Side chains at the interface of a nanobody and a head-tail joining protein

The starting design is a nanobody of 113 residues, modelled against the head-tail joining protein of Gorganvirus. All structures and outcomes here come from computational prediction, and real binding may differ.

Target sequence: MSRKLSVLNGVTKAIAKTGELLTITRTTTVSDPDKPTLPGQTVVKSFDAMGYIYPKTFWDAGNSQVVSITMVIIDSTQCEFVTQPGDVITDGRGQSFKLLEAQHPRLEGDDMVYIHQVASV

Starting nanobody: DVQLQASGGGSVQAGGSLRLSCVASQNLSSKYILGWYRQVPGSQRERVALIYGSRIRLAGSVEGRFTISRDNAKNSIYLQMNNLKPEDSAVYYCRAVYGNSYWGQGTQVTVSS

This is the structural model for those sequences.
């Protein structure tokens, strides 16, 4: 019996309960390497997936203060590609965040969710 | 493997209504993101409406005029299009996403002024 199915069901149920539909956008520039003086072509790819934006806090003993960073967890079963730093997520209110450092837990070689620190755009 | 069949397109005068239907070959669980997209020749497909559980997202250009709904007993999703405008003319596609992305065949909507 698959631990993957049990864990994936628990994670996706939590995202479905507390999360929101996010739009994930990747912008790339594709150029012809044989013609480097020509401007590149911009390609935009996007998809929608459920995710949850949340604060992560920790104690910074060196400065005697709580430090807070913003995180997102995204349901990988709804993603058309693996998220990476530089991708932009947009929430239902139109607020955008750039994905930063990735932490994608794996089970049986598959990513279950995509987790990133994010920065407001 | 999920197969989707879209229907309900046609020609209508501006201000009119159409209802698109999309029937799936199997029961779509609540984990699927379901939606409608449209495409005008020479352009990329654009998102029109999404539904996931009780959550709905509409493109701004159709908000207040279009409604997306689902009927799990009939393995179907619907797009009710009211107050149609010539700029709504396009081929409409239904889509289902969970693990993989599945597309229906297009159904043509033509709105004349």
């Amino acid at each position: 019996m698959s631990r993957k199915l049990s864990v994936l069901n628990g994670v996706t149920k939590a995202i479905a309960k507390t999360g929101e539909l996010l739009t994930i956008t990747r912008t790339t520039t594709v150029s012809d390497p044989d013609k480097p003086t020509l401007p590149g072509q911009t390609v935009v790819k996007s998809f929608d997936a459920m995710g949850y934006i949340y604060p992560k806090t920790f104690w910074d003993a060196g400065n005697s203060q709580v430090v807070s960073i913003t995180m997102v967890i995204i349901d990988s079963t709804q993603c058309e590609f693996v998220t990476q730093p530089g991708d932009v997520i947009t929430d239902g209110r139109g607020q955008s965040f750039k994905l930063l450092e990735a932490q994608h837990p794996r089970l049986e070689g598959d990513d279950m969710v995509y987790i990133h620190q994010v920065a407001s755009v | 493997d999920v197969q989707l069949q879209a229907s309900g397109g046609g020609s209508v005068q501006a201000g009119g209504s159409l209802r698109l239907s999309c029937v799936a070959s199997q029961n779509l669980s609540s984990k699927y993101i379901l939606g409608w997209y449209r495409q005008v020749p020479g352009s990329q497909r654009e998102r029109v409406a999404l539904i996931y559980g009780s959550r709905i997202r509409l493109a701004g250009s159709v908000e207040g005029r279009f409604t997306i709904s689902r009927d799990n007993a009939k393995n179907s999703i619907y797009l009710q299009m009211n107050n149609l405008k010539p700029e709504d003319s396009a081929v409409y596609y239904c889509r289902a996403v969970y693990g993989n992305s599945y597309w229906g065949q297009g159904t043509q909507v033509t709105v004349s002024s």

Residues are numbered sequentially along each chain, not by an antibody scheme. In the binder's CDR1, K31 hydrogen-bonds to target N9 and Q78, while I33 rests against target L21, A49 and Q78. Framework R47 and CDR2's R57 each form a salt bridge with target D48 and a hydrogen bond with target T23. Also in CDR2, L50 touches target D48, Y52 covers target A16, L21 and M50, and R55 reaches the target backbone at A16 and G19. In CDR3, R95 pairs with target E80, and V97, Y98 and G99 meet the helical target residues T77 and Q78.

Each round alters the binder and compares it with the parent, the best design up to that point.

Does the V97F variant still hold onto the target as well as before? Yes, it is predicted to hold about as well. Valine touches target Q78, and the larger phenylalanine extends to C79 and E80, while binder I33 loses touch with target A49. There seems to be room for a ring, but it brings no clear gain, so the parent stays.

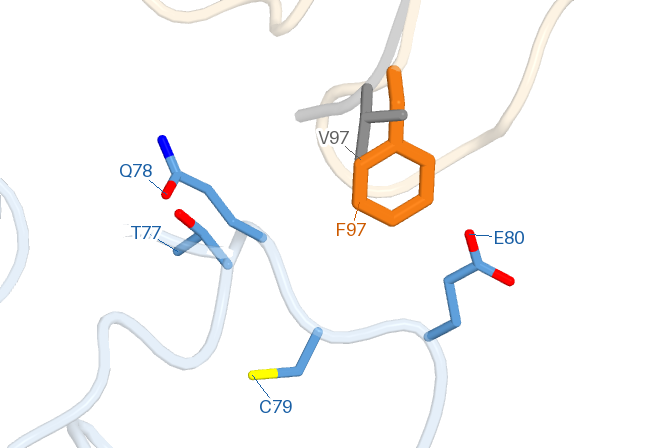
V97F beside target T77, Q78, C79 and E80, with the old side chain gray, the new one orange and target residues blue. Throughout, dashed lines are the polar contacts of just the one model drawn; the text goes by what most predictions agree on, which may be fewer bonds.

What do L50Y and R55H together do to the strength of the complex? They are predicted to weaken it, and the variant cannot be placed reliably. Tyrosine may crowd target D48, where leucine fits, and histidine may be too short for arginine's bonds to the target backbone. Either could be responsible, and neither is kept.

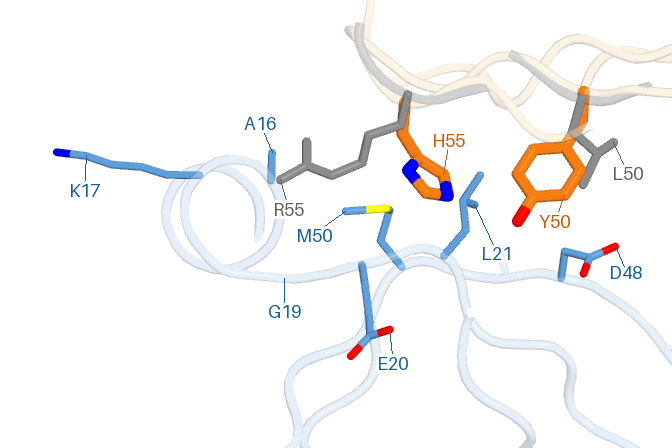
L50Y and R55H, laid onto the parent's pose, near target A16, G19, L21, D48 and M50.

Suppose K31T and Y98Q were introduced. What would happen to binding? It would probably weaken, according to the model, which finds no dependable pose. Threonine may fall short of lysine's partner, target N9, and glutamine offers no ring to lay against target T77. The two effects cannot be separated, and both substitutions are dropped.

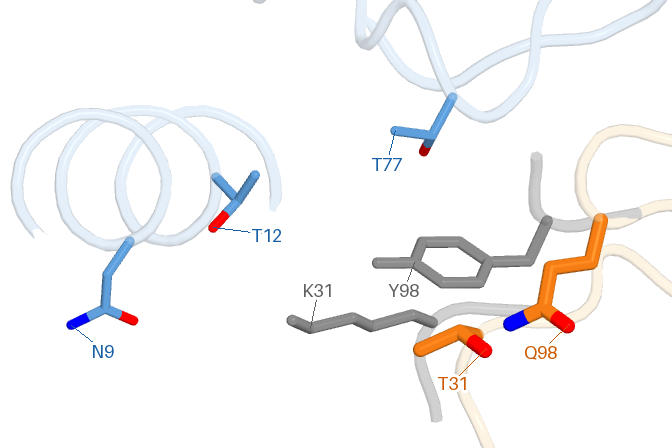
K31T and Y98Q with target N9, T12 and T77.

If the variant with L50I and V97W were made, would it lose grip? No, its predicted grip stays about the same. Isoleucine keeps leucine's contact with target D48 and adds L21. Tryptophan lies against target Q78, as valine does, and also D48, hydrogen-bonding to the backbone of both. These extra contacts yield no evident benefit, and the parent is unchanged.

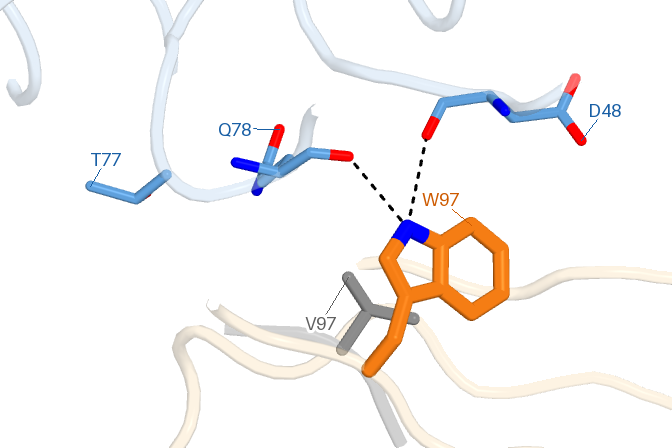
V97W among target D48, T77 and Q78.

Could you say whether, after R55K and G99Y, the binder attaches better? Yes, it is predicted to attach better. Lysine retains arginine's contacts with target M50 and the G19 backbone but gives up A16. Tyrosine preserves glycine's backbone bond to target T77 and adds side-chain packing there, which may offset binder R57 losing its salt bridge to target D48. The credit cannot be divided, and both substitutions enter the new parent.

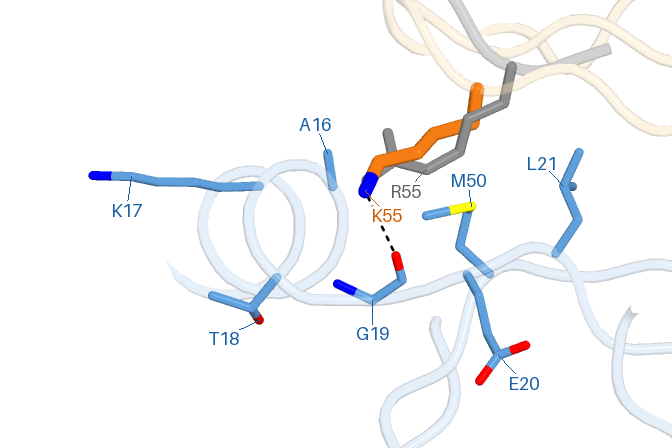
R55K near target A16, G19, L21 and M50.

Does the Y99N variant hold on as well as its parent? Yes, about as well in the prediction. Asparagine, like tyrosine, both leans on target T77 and bonds to it backbone to backbone, so an aromatic ring appears unnecessary at this CDR3 position. With nothing gained, Y99 remains.

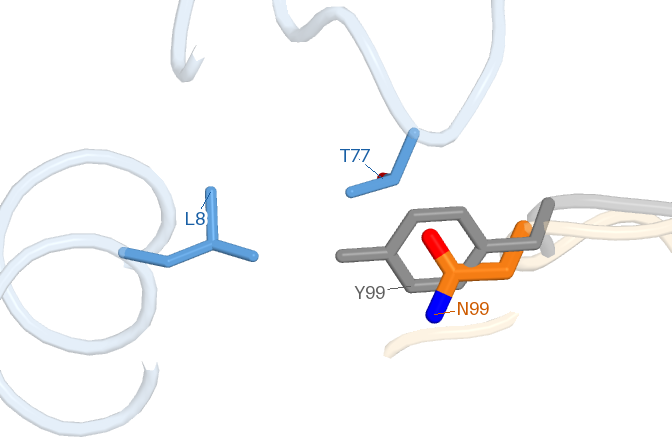
Y99N with target L8 and T77.

What does L50N do to the strength of the complex? It strengthens the modelled complex. Leucine in this parent lies against target L21 and D48, whereas asparagine donates a hydrogen bond to D48. An amide plausibly suits that carboxylate better than a hydrocarbon does. Binder K55 also gains contact with target L21, although binder K31 loses its bond to target N9, and binder I33 and R47 lose packing on target A49 and D48, respectively. N50 is carried forward.

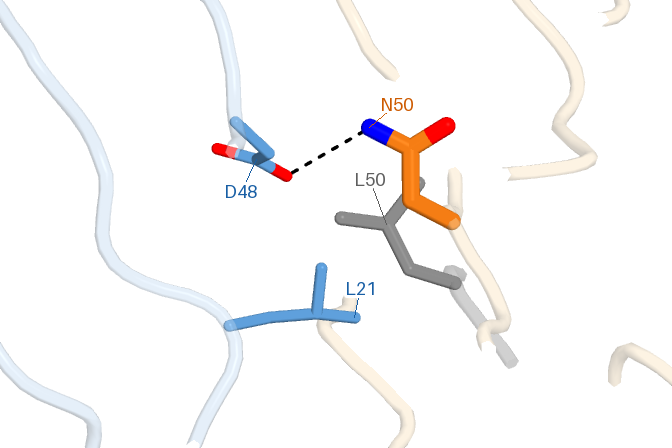
L50N next to target L21 and D48.

Suppose I33L and V97F were introduced. How would binding respond? It is expected to improve. Leucine touches target L21 and Q78, as isoleucine does, while phenylalanine spreads beyond valine's Q78 contact to T77, C79 and E80. Binder Y52 shifts its packing from target L21 to Q78. V97F alone made little difference to the starting design, so the gain may come from leucine, the pairing or the changed background. Both join the parent.

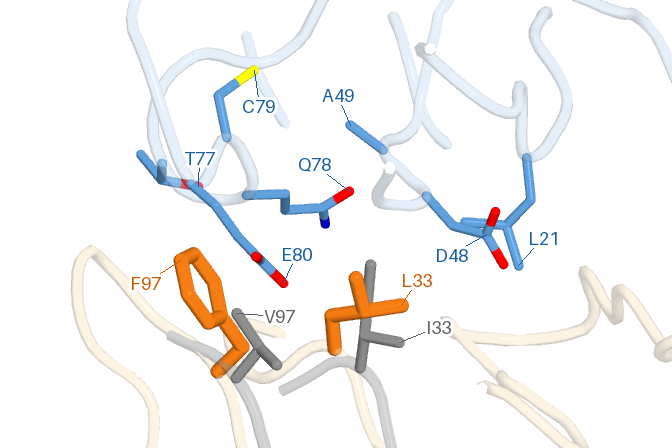
I33L and V97F with target L21, D48 and T77 through E80.

If the F97E variant were made, would it lose grip? Yes, its computed grip loosens. Of the ring's contacts along target T77 to E80, glutamate keeps only Q78, and it brings a negative charge close to E80. Lost packing and repulsion probably outweigh a hydrogen bond gained between binder R47 and target T23. F97 stays.

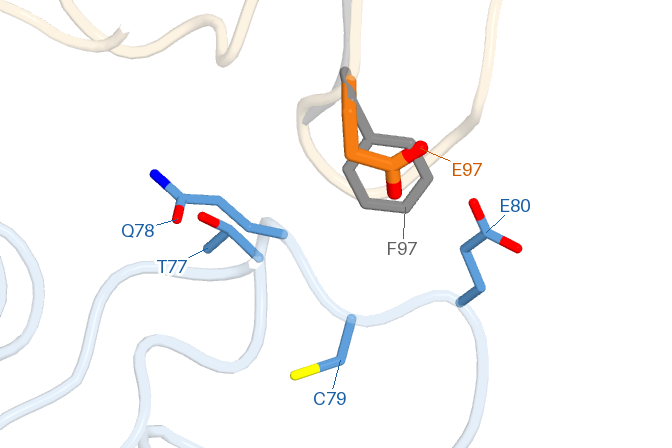
F97E facing target T77, Q78, C79 and E80.

After L33Y and R57S, does the binder attach better? No, predicted attachment is much poorer, with no trustworthy pose. Tyrosine may be too bulky for leucine's place against target L21 and Q78. Serine is probably too short to replace R57, which in this parent lies on target L21 and hydrogen-bonds to T23 and the D91 backbone. The pair is discarded with the cause unresolved.

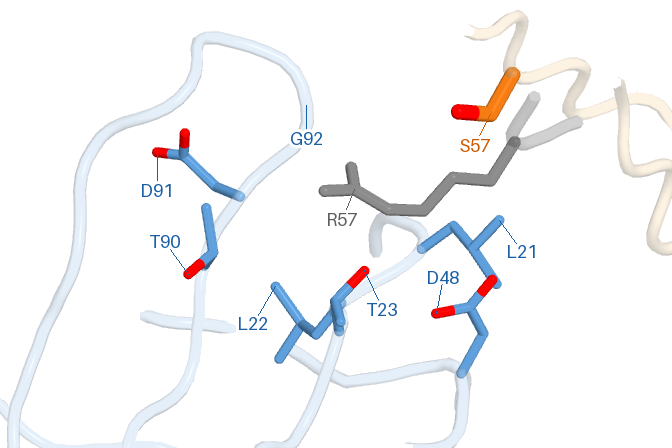
R57S near target L21, T23, D48 and D91.

Does a variant with R57E and Y98D hold on as well as before? No, it is predicted to hold far less well, and its placement is uncertain. Glutamate cannot donate arginine's hydrogen bonds, and aspartate lacks tyrosine's broad face for target T77. Both also add negative charge toward a site bearing target D48, E80 and D91, which may compound the damage. Neither is retained.

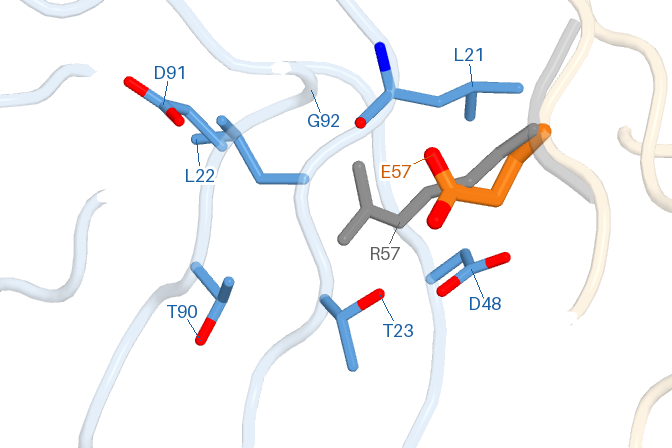
R57E, laid onto the parent's pose, with target L21, T23, D48 and D91.

What do L33Y and Y98D do to the strength of the complex? They weaken it greatly in the model, leaving no reliable pose. Crowding near target L21 and Q78, or lost ring packing on target T77, could explain this. Each substitution has appeared in another unfavorable pair, but neither has been tested alone, so the blame stays open. The parent stands.

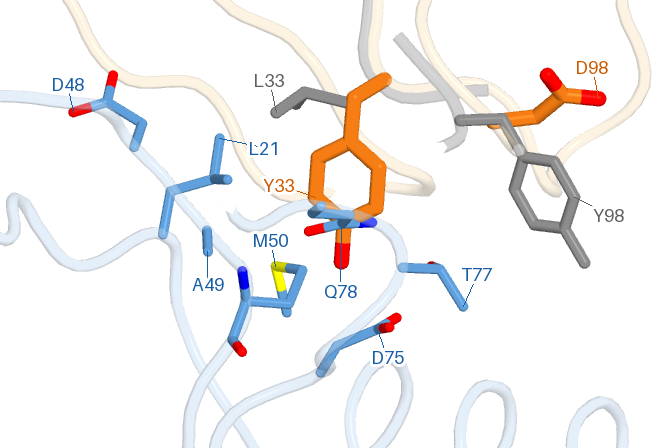
L33Y and Y98D, laid onto the parent's pose, near target L21, D48, T77 and Q78.

Suppose Y52R and Y99D were introduced. What would become of binding? It is predicted to weaken sharply, and no convincing pose emerges. Arginine puts a charge where tyrosine covers target A16, M50 and Q78, a partly nonpolar surface. Since asparagine was tolerated at binder position 99, any harm from the similarly sized aspartate beside target T77 would more likely reflect its charge. Both tyrosines stay.

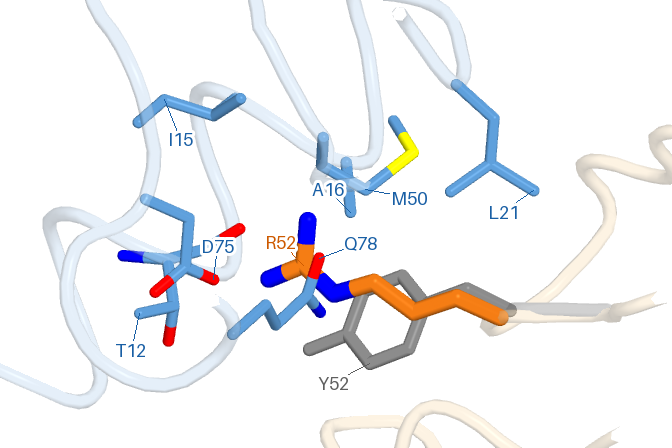
Y52R, laid onto the parent's pose, near target A16, L21, M50 and Q78.

Would a variant with N50F and K55I lose grip? Yes, its expected grip loosens greatly, and the model cannot settle on a pose. Phenylalanine cannot make asparagine's hydrogen bond to target D48, nor isoleucine make lysine's to the target G19 backbone. Leucine served at binder position 50 without that bond, so ring bulk or the loss of lysine may matter too. Both are set aside.

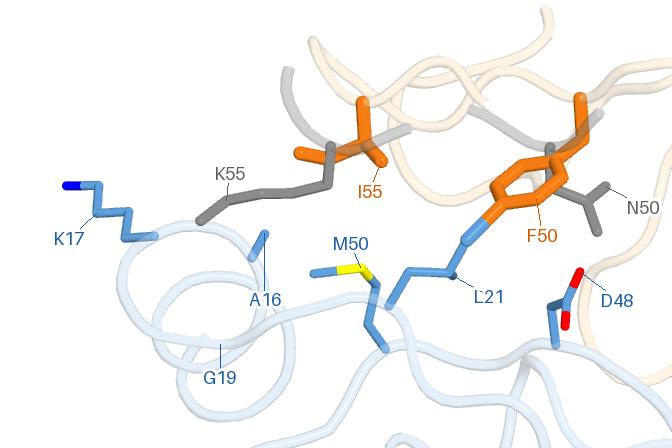
N50F and K55I with target G19, L21, D48 and M50.

Could you say whether the binder attaches better after Y52H and Y99G? No, it is predicted to attach less well. Histidine keeps target M50, picks up L21 and hydrogen-bonds to Q78, but loses tyrosine's packing on A16 and Q78. Glycine keeps the backbone bond to target T77 without the side-chain contact. Reduced packing at either site could account for the decline, and the parent is kept.

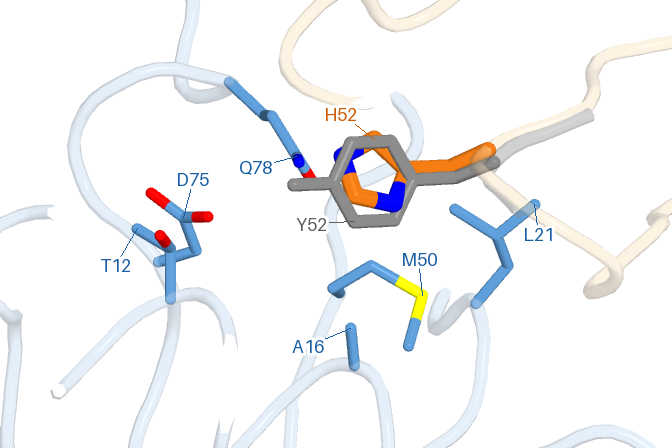
Y52H among target A16, L21, M50 and Q78.

Does the variant with Y52E and F97L still hold on as well? No, its modelled hold is far weaker, and it adopts a different pose. Glutamate only grazes target R106, and leucine lies against target V82 and R106. Removing both rings that meet target Q78 may undermine the original fit, though their separate contributions are unknown. Neither substitution goes forward.

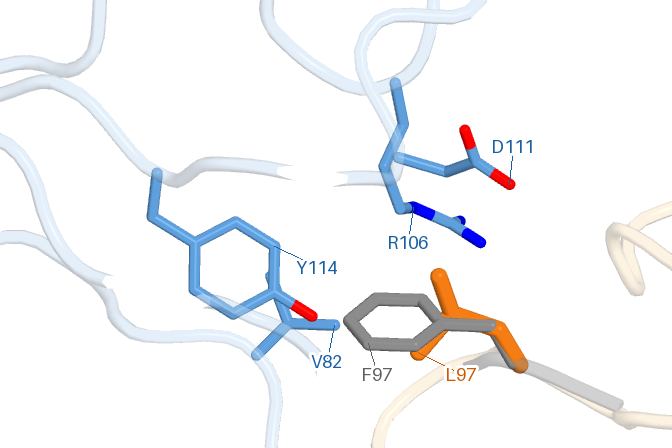
F97L with target V82, R106, D111 and Y114, the parent being laid onto the variant's pose.

What do K55R and F97A do to the strength of the complex? They are predicted to weaken it greatly. Arginine bonds to the target backbone at K17 and G19 but lacks lysine's packing on L21 and M50. Alanine scarcely reaches target T77 and Q78, leaving most of the ring's patch uncovered. Target D48 trades its hydrogen bond with binder N50 for bonds with binder Y37 and R95, and binder Y52 loses target Q78. Lost packing is a plausible cause, and the parent is unchanged.

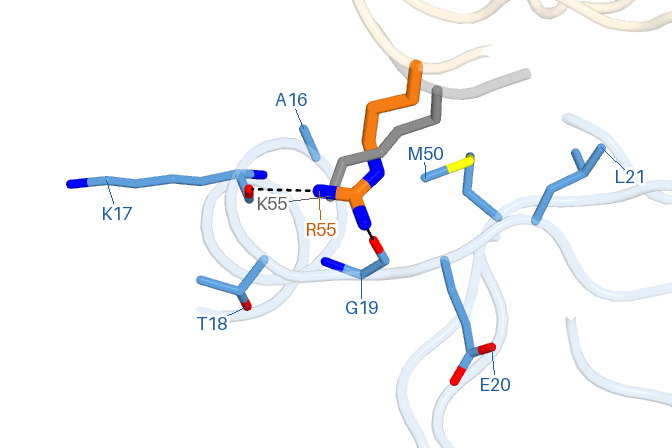
K55R near target K17, G19, L21 and M50.

Suppose L33T and I56L were introduced. What would happen to binding? The model expects it to weaken. Threonine hydrogen-bonds to target Q78 but gives up leucine's packing on L21 and Q78. At CDR2 position 56, either side chain merely brushes target L21, so threonine is the likelier cause, though untested alone. A bond gained between binder R47 and target T23 does not make up the difference, and the pair is dropped.

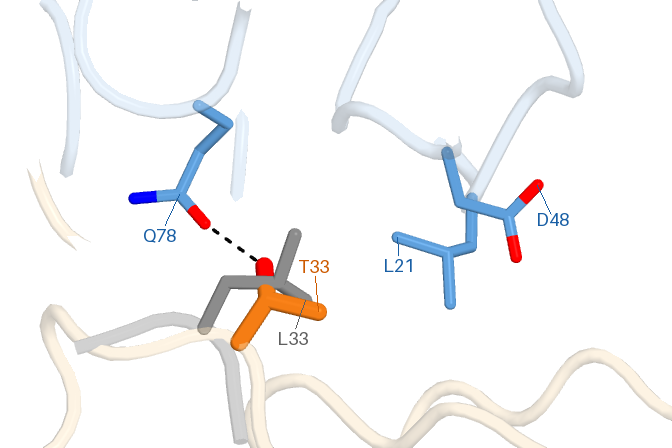
L33T with target L21, D48 and Q78.

If the L33A variant were made, would it lose grip? Yes, its predicted grip loosens greatly, with no credible pose. Alanine's methyl group probably cannot span target L21 and Q78 as leucine does. Because this substitution comes alone, it shows directly how much the modelled interface depends on this CDR1 side chain. L33 stays.

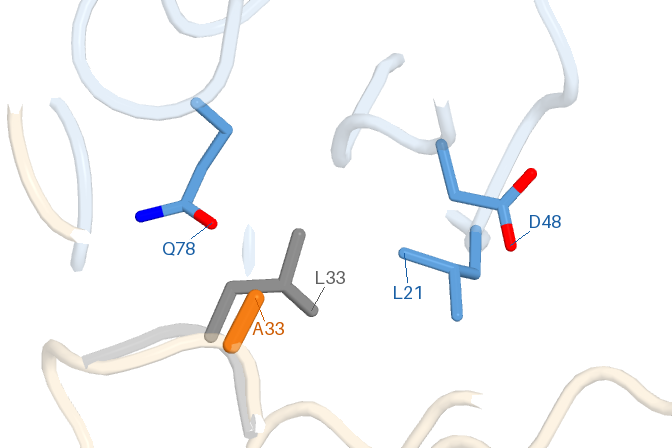
L33A beside target L21, D48 and Q78.

The best design overall carries I33L, L50N, R55K, V97F and G99Y. Its predicted binding is far better than that of the start, and its interface is modelled with confidence.

Final nanobody: DVQLQASGGGSVQAGGSLRLSCVASQNLSSKYLLGWYRQVPGSQRERVANIYGSKIRLAGSVEGRFTISRDNAKNSIYLQMNNLKPEDSAVYYCRAFYYNSYWGQGTQVTVSS

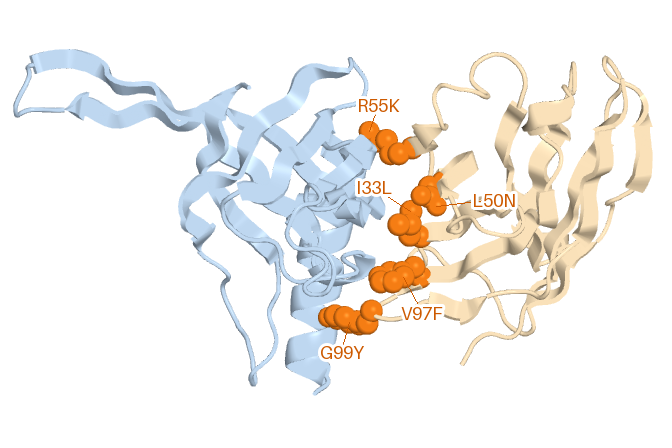
The whole final complex, with the target pale blue, the binder pale orange and side chains that differ from the start as orange spheres.

Against this target, the predictions favor nonpolar packing around target L21 and Q78, with polar partners for the nearby acids. The clearest preferences, from single substitutions, are leucine over alanine at binder position 33, asparagine over leucine at 50 facing target D48, and phenylalanine over glutamate at 97 along target T77 to E80. Paired substitutions more tentatively support binder Y52 over target A16 and M50, binder K55 reaching the target G19 backbone, binder R57 bonding to target T23 and D91, and binder Y98 on target T77. Binder position 99 accepts tyrosine or asparagine, both of which touch target T77. Binder R47 and R95 supply salt bridges to target D48 and E80, though neither was varied.

The predictions argue against shrinking binder position 33 and against placing an acid near target E80. With less certainty, they also disfavor other added acids across this face, large rings at binder positions 33 and 50, and hydrogen bonds gained at the expense of close packing.